Researcher: The target is a GCN5-like N-acetyltransferase from Halobacteriales, with this sequence: MIREAREGESEAVMRVLEGALLESDPDAVRGAIDRGDVLVAREAGHVRGALVLDGNRVAAVAVARRHRAKGLGSALIERAGERGVLIADFRPAVRPFYESLGFEIECEETRSDGTERRYRGRLGGQDS

The starting binder is a 121-residue nanobody, numbered sequentially rather than by an antibody scheme: EVQLVESGGGLVQPGGSLRLSCAASGSTISDGIMAWYRQAPGKGRELVAGISEDDKTVYADSVKGRFTISRDNAKNTLYLQMNSLRPEDTAVYYCAFTPETLSPNSDPDYWGQGTLVTVSS

A model of the two together, with the target as the first chain:
Amino acid sequence: MIREAREGESEAVMRVLEGALLESDPDAVRGAIDRGDVLVAREAGHVRGALVLDGNRVAAVAVARRHRAKGLGSALIERAGERGVLIADFRPAVRPFYESLGFEIECEETRSDGTERRYRGRLGGQDS
Amino acid sequence: EVQLVESGGGLVQPGGSLRLSCAASGSTISDGIMAWYRQAPGKGRELVAGISEDDKTVYADSVKGRFTISRDNAKNTLYLQMNSLRPEDTAVYYCAFTPETLSPNSDPDYWGQGTLVTVSS
């Protein structure tokens, strides 16, 4: 089940993000939940996935059980896309995931400080 | 421990073909994103081709139509078929594995040692 995170779920969201090696500020996560910017994927009473938005940008997404029968990562992205166009700026390693979800690459950038190439992808809002 | 071992590199004439293999152990490669990267002398490492857990593929523009990524989950092995090779394809090719994390900022957790491909006249 995919829905917006509730006030009492900030620690569960933090655990999913930290398990995916994403550093997260607890106050920022609580603020994002209050704004309705966090979606959760729940299975068997547990938060198994989380997606954090910054406006229309995917700021973070983590799924504990990728490619299980539930398809939690794609479900989170699809639900977020019901709000309108999504933007993701992502590193090359996860390009196959984002393209498999329908993101179209708009541009590529190599940062001047020597960091690896990044892609900007757009997922258009769907009419139905 | 996850280990990735590339093979199949070598010297080839322009227009030729090579098939790279990456044998994985210590992990099930269908549980994450597998990819081929390359690094030419004096250049940064770049994505060549990737394959998702759902067998969706991506390719760098410079190799589309010439290279094909595939994997055999029963053999836990990743492949890169390289056709119509050009001198600019000369590089060390690396197999990479990104398990379980799909965050936009994720990098591969595991890398092979690389296999050299030289395309020269």

Where do they meet?

Modeller: The site centres on target residues F90 to S100, which run from a strand through a loop into a helix, and on the nearby strand carrying V61. The binder's CDR2 lies against the helix, while its CDR3 reaches target V61, R91, F97 and Y98. All structures and outcomes here come from computation, with nothing measured experimentally.

Researcher: The first trial edits the binder with G32Y/S103A, in CDR1 and CDR3. What happens?

Modeller: It is a predicted loss. Binder G32 has no stable contact, whereas S103 rests against target L22 and shares a backbone hydrogen bond with target V61. Alanine could in principle keep that bond, but the variant cannot be placed reliably, so the cause stays open.

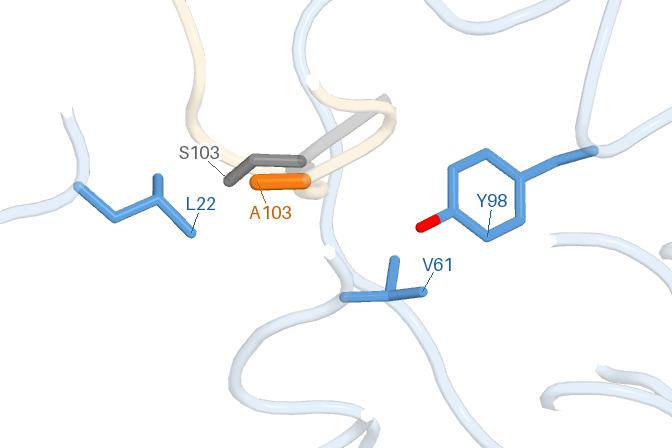
S103A beside target L22, V61 and Y98, with the old side chain gray, the new one orange and target residues blue. Dashes in these pictures mark polar contacts in a single prediction; the text goes by what most predictions agree on, which may be fewer bonds.

Researcher: What about L102I/P104D, both in CDR3?

Modeller: The pair is predicted to be damaging. Binder L102 lies against target F97, and P104 against target V58, F90 and Y98. The new arrangement is uncertain, but putting a charged aspartate among those largely nonpolar side chains is plausibly costly.

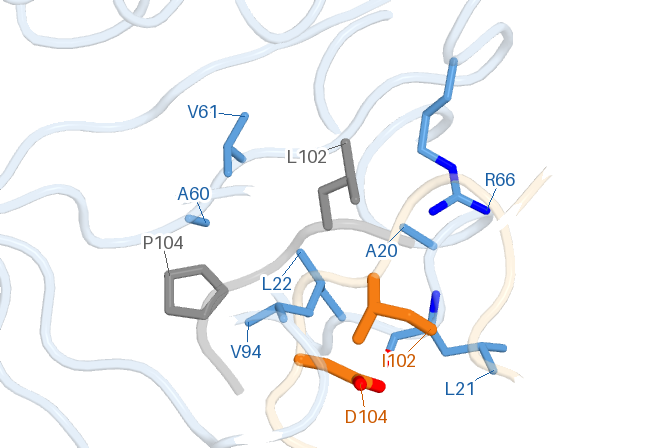
L102I/P104D overlaid on the baseline pose, near target A20, L22, V61 and V94.

Researcher: And G50K/D54S in CDR2?

Modeller: That gives a predicted loss, with no dependable pose. Binder G50 only grazes target P96, and D54 has no lasting partner. A long, charged lysine may not fit where glycine sits.

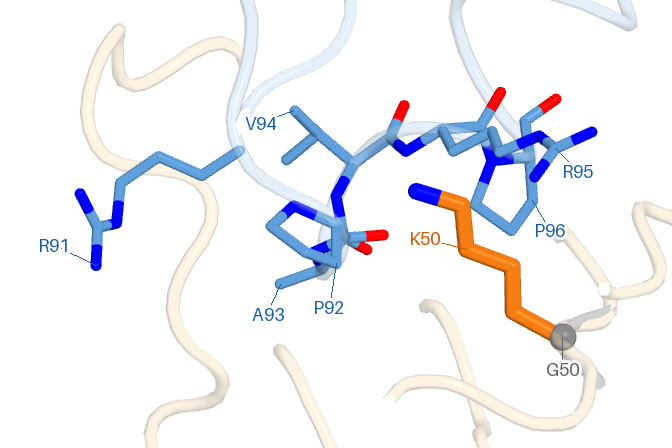
G50K overlaid on the baseline pose, beside target R91 through P96.

Researcher: How does S52G/L102S fare, across CDR2 and CDR3?

Modeller: It is predicted to be damaging. Binder S52 meets target P96, and L102 meets target F97. Both edits shrink the side chain and probably give up packing against the helix, though the new contacts are unresolved.

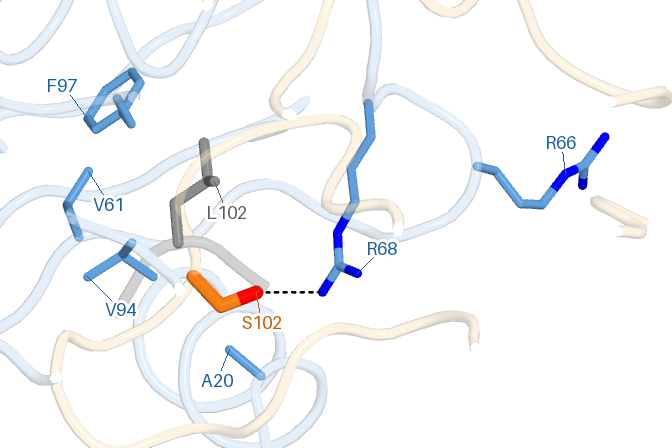
L102S with target V61, V94 and F97.

Researcher: What comes of T101F/S103F in CDR3?

Modeller: A predicted loss, so the starting design remains the baseline. Binder T101 only brushes target V94, while S103 sits close against target L22 and V61. The added rings may crowd the loop, but without a trustworthy pose neither can be singled out.

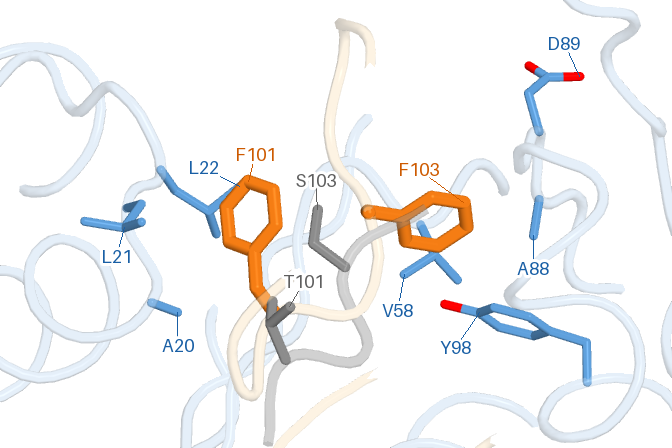
T101F/S103F among target A20, L22, V58, D89 and Y98.

Researcher: What about K56Y/S106R, in CDR2 and CDR3?

Modeller: This is a large predicted gain and becomes the baseline. Binder K56 packs only against target S100, whereas Y56 covers target P96, E99 and S100, suggesting that a broad ring suits this helix face. Binder R106 settles against target V94, which serine only skims. The backbone bond from binder S103 to target V61 is lost, and the edits' separate contributions are unknown.

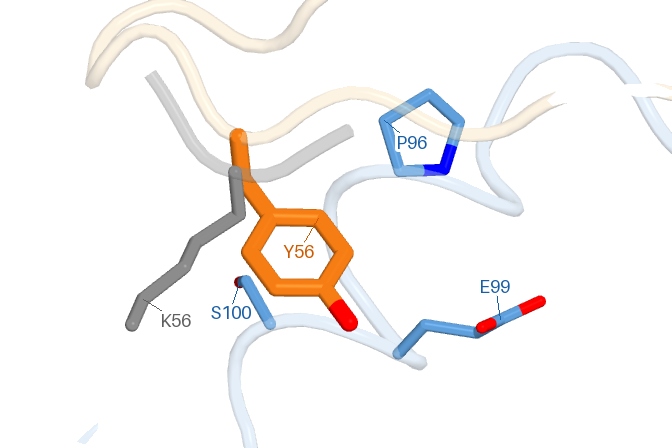
K56Y with target P96, E99 and S100.

Researcher: From there, what does Y56K/S103R do?

Modeller: It is predicted to be severely damaging, and no clear pose emerges. Restoring lysine removes the ring from the target helix. Binder S103 lightly touches target L22, V61, V94 and Y98, mostly nonpolar surroundings that may not accommodate arginine.

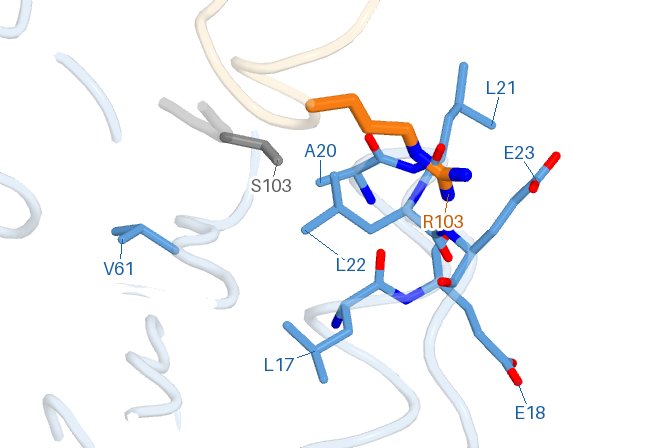
S103R overlaid on the baseline pose, near target E18, L22, E23 and V61.

Researcher: And Y56A/V58L, in the binder's CDR2?

Modeller: The predicted loss is large. Binder V58 sits against target R95, P96 and E99, sharing the helix with Y56. Alanine removes the ring, and leucine may overfill valine's place, although the variant's placement is too uncertain to confirm that.

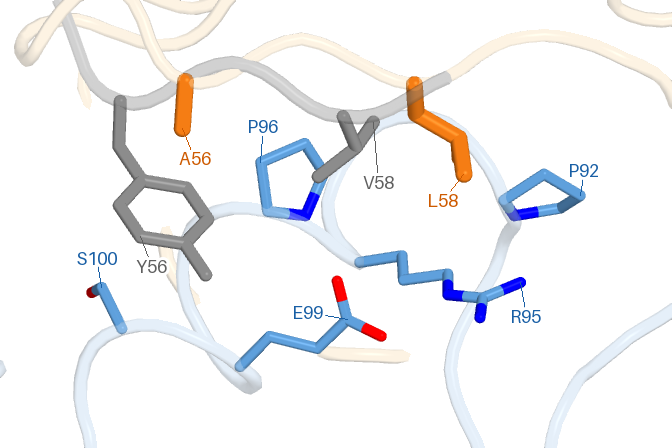
Y56A/V58L beside target R95, P96, E99 and S100.

Researcher: How about Y56R/E100D, in CDR2 and CDR3?

Modeller: That is predicted to be strongly damaging. In the baseline, binder E100 forms a salt bridge with target R68. Aspartate keeps the charge but may lack the reach, while arginine may not reproduce tyrosine's fit on the helix. There is no reliable pose to check either idea.

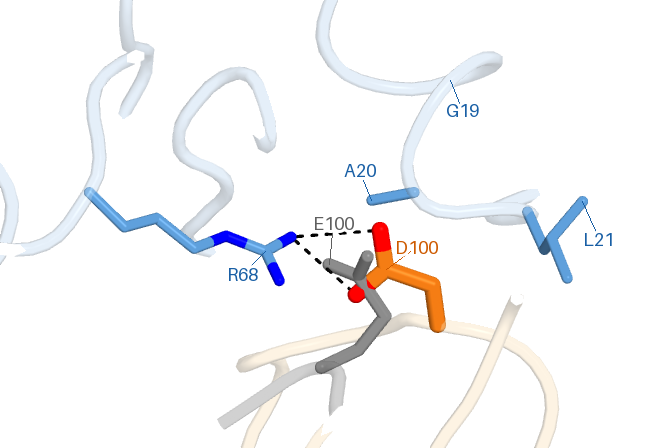
E100D with target G19, A20, L21 and R68.

Researcher: What follows from P104S/R106S in CDR3?

Modeller: A large predicted loss follows. Binder S104 keeps proline's contact with target F90 and its backbone bond to target R91, but loses target Y98. Binder S106 only brushes target V94, and L102 comes away from target V63. Since the backbone bond survives, reduced packing or a more flexible loop seems the likelier explanation.

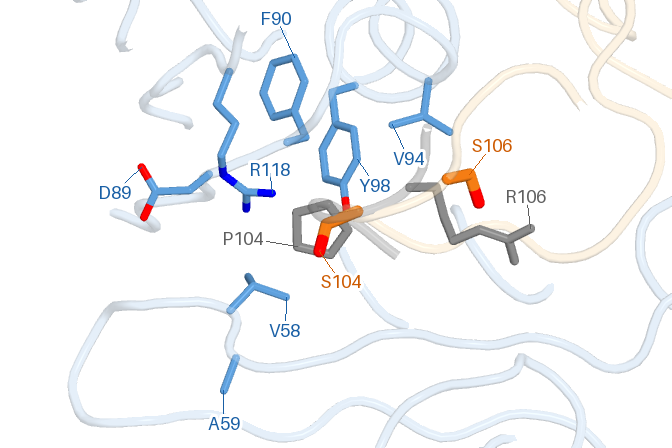
P104S/R106S with target F90, V94 and Y98.

Researcher: And L102V/S103W in the same loop?

Modeller: Together they are predicted to be highly damaging. Binder L102 nestles among target V61, V63, G73 and F97, with its backbone hydrogen-bonded to target Y98. The new contacts cannot be established, but valine may underfill that pocket and tryptophan may be too bulky next door.

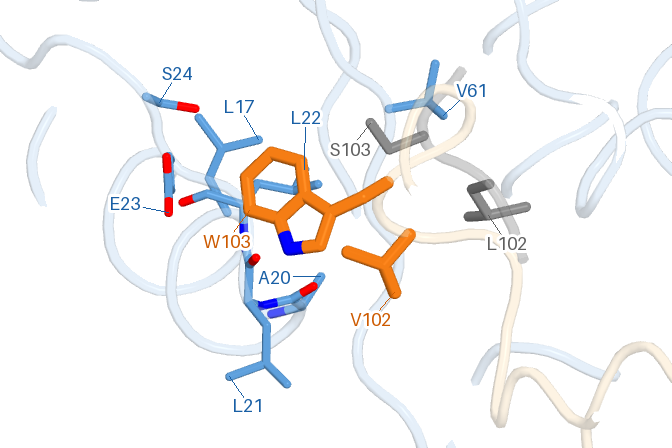
L102V/S103W overlaid on the baseline pose, near target L17, L22, E23 and V61.

Researcher: What does Y56L/L102I give?

Modeller: It gives a large predicted loss and an ill-defined complex. Both new residues are hydrophobic, so shape probably matters at one or both sites. Leucine lacks tyrosine's flat face for the target helix, and isoleucine branches closer to the backbone than the leucine beside target F97.

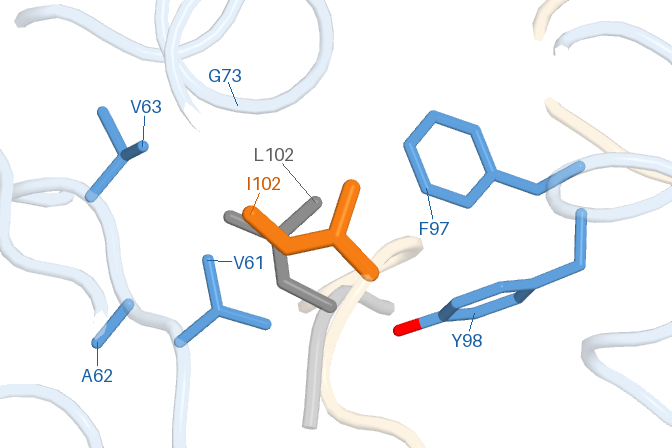
L102I among target V61, V63, G73, F97 and Y98.

Researcher: How does I33V/Y59L do, in CDR1 and CDR2?

Modeller: It is predicted to be tolerated, with essentially no change, and is not carried forward. Binder V33 keeps target P96 but loses V94, while position 59 grazes target R95 either way. Binder V58 loses target E99, and binder K64 no longer sits near the like charge of target R95. Less packing and less repulsion may cancel.

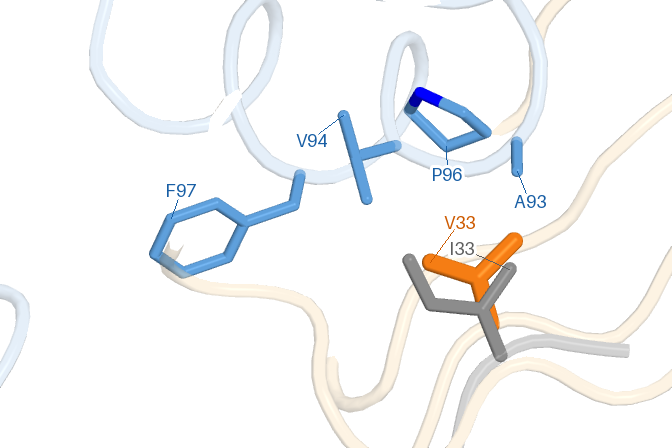
I33V beside target A93, V94, P96 and F97.

Researcher: What about P99E/N105G in CDR3?

Modeller: The pair is predicted to be advantageous and joins the baseline. Direct contacts explain little: binder position 99 skims target R68 before and after, and position 105 stays at the fringe of target D89 and R91, now also brushing R118. Elsewhere, binder E100 gains target R65 and S103 recovers its backbone bond to target V61, though L102 loses target V63. The benefit may come from how the loop settles.

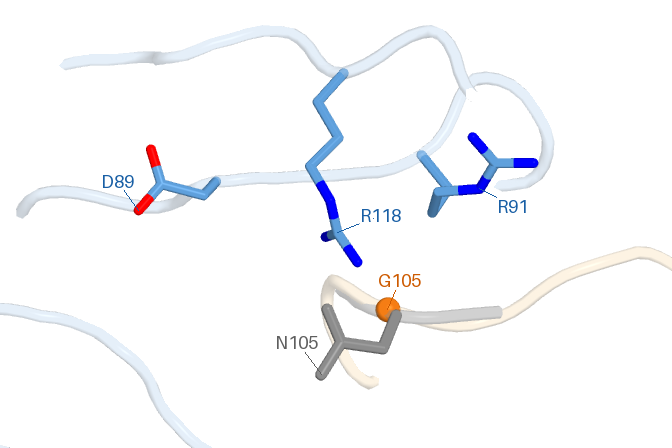
N105G with target D89, R91 and R118.

Researcher: And G50A/T101F, in CDR2 and CDR3?

Modeller: That is a predicted gain, and both edits are kept. Binder A50 presses a methyl group against target P96, which glycine hardly reaches. Binder F101 trades threonine's hydrogen bond to the target V61 backbone for packing against target F97. Binder L102 adds target A62, V63 and G73, while binder V58 and E100 lose packing with target E99 and R65, respectively. The earlier T101F/S103F loss may therefore reflect S103F or the different baseline.

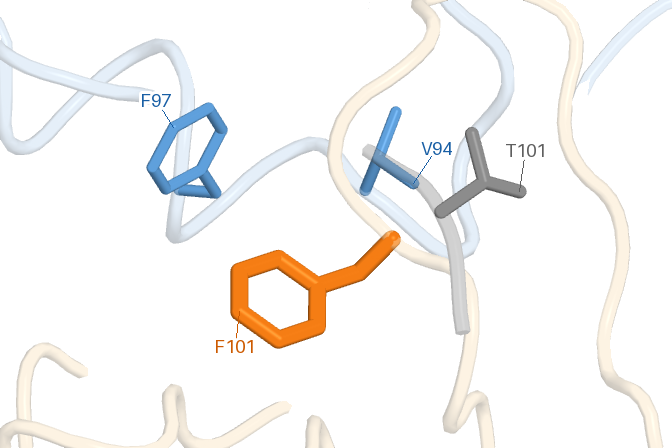
T101F beside target V94 and F97, with the old binder overlaid on the new pose.

Researcher: What happens with F101W/R106P in CDR3?

Modeller: The result is a large predicted loss, without a dependable pose. Tryptophan may be too large for phenylalanine's place against target F97. Binder R106 makes only glancing contacts in this baseline, so any harm from proline might come from constraining the backbone.

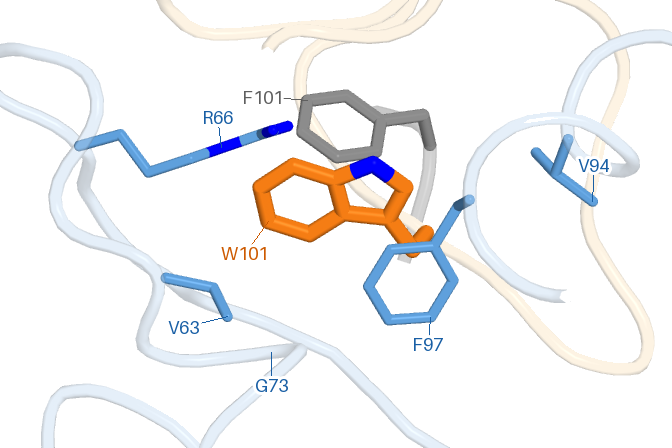
F101W with target V63, R66, V94 and F97.

Researcher: Which design is best overall?

Modeller: The one carrying G50A/K56Y/P99E/T101F/N105G/S106R, a large predicted gain over the start, with a confidently modelled interface: EVQLVESGGGLVQPGGSLRLSCAASGSTISDGIMAWYRQAPGKGRELVAAISEDDYTVYADSVKGRFTISRDNAKNTLYLQMNSLRPEDTAVYYCAFTEEFLSPGRDPDYWGQGTLVTVSS

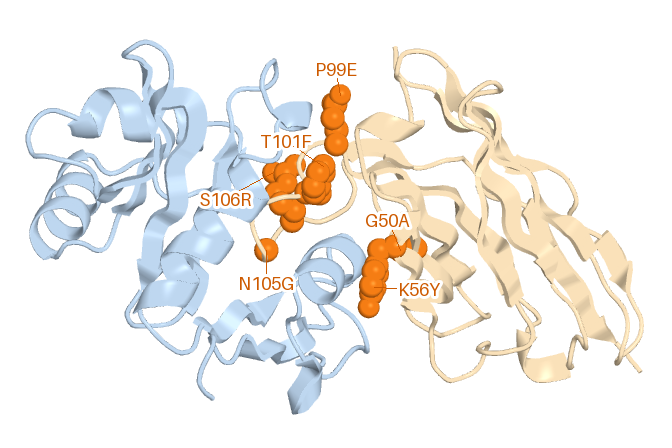
The final complex, with the target pale blue, the binder pale orange and side chains that differ from the start as orange spheres.

Researcher: So what does this target want from a binder?

Modeller: The edits come in pairs, so individual preferences are inferred. The predictions favor close cover around target P96: a tyrosine ring at binder position 56, a small alanine at 50, and support from binder I33, S52 and V58. Binder Y37, L47, T98 and P108 hold the adjoining target loop at P92 and A93.

In CDR3, they favor phenylalanine at 101 against target F97, leucine at 102 in the neighbouring pocket, and proline at 104 against target F90 and Y98. Binder S103 and P104 make backbone bonds to target V61 and R91. Acidic side chains complete the interface, with binder E100 pairing with target R65 and R68, and binder D107 with target R91.

The predictions disfavor variants that replace binder Y56, L102, S103 or P104, even conservatively where tried, and those with lysine at 50 or with tryptophan at 101 alongside proline at 106.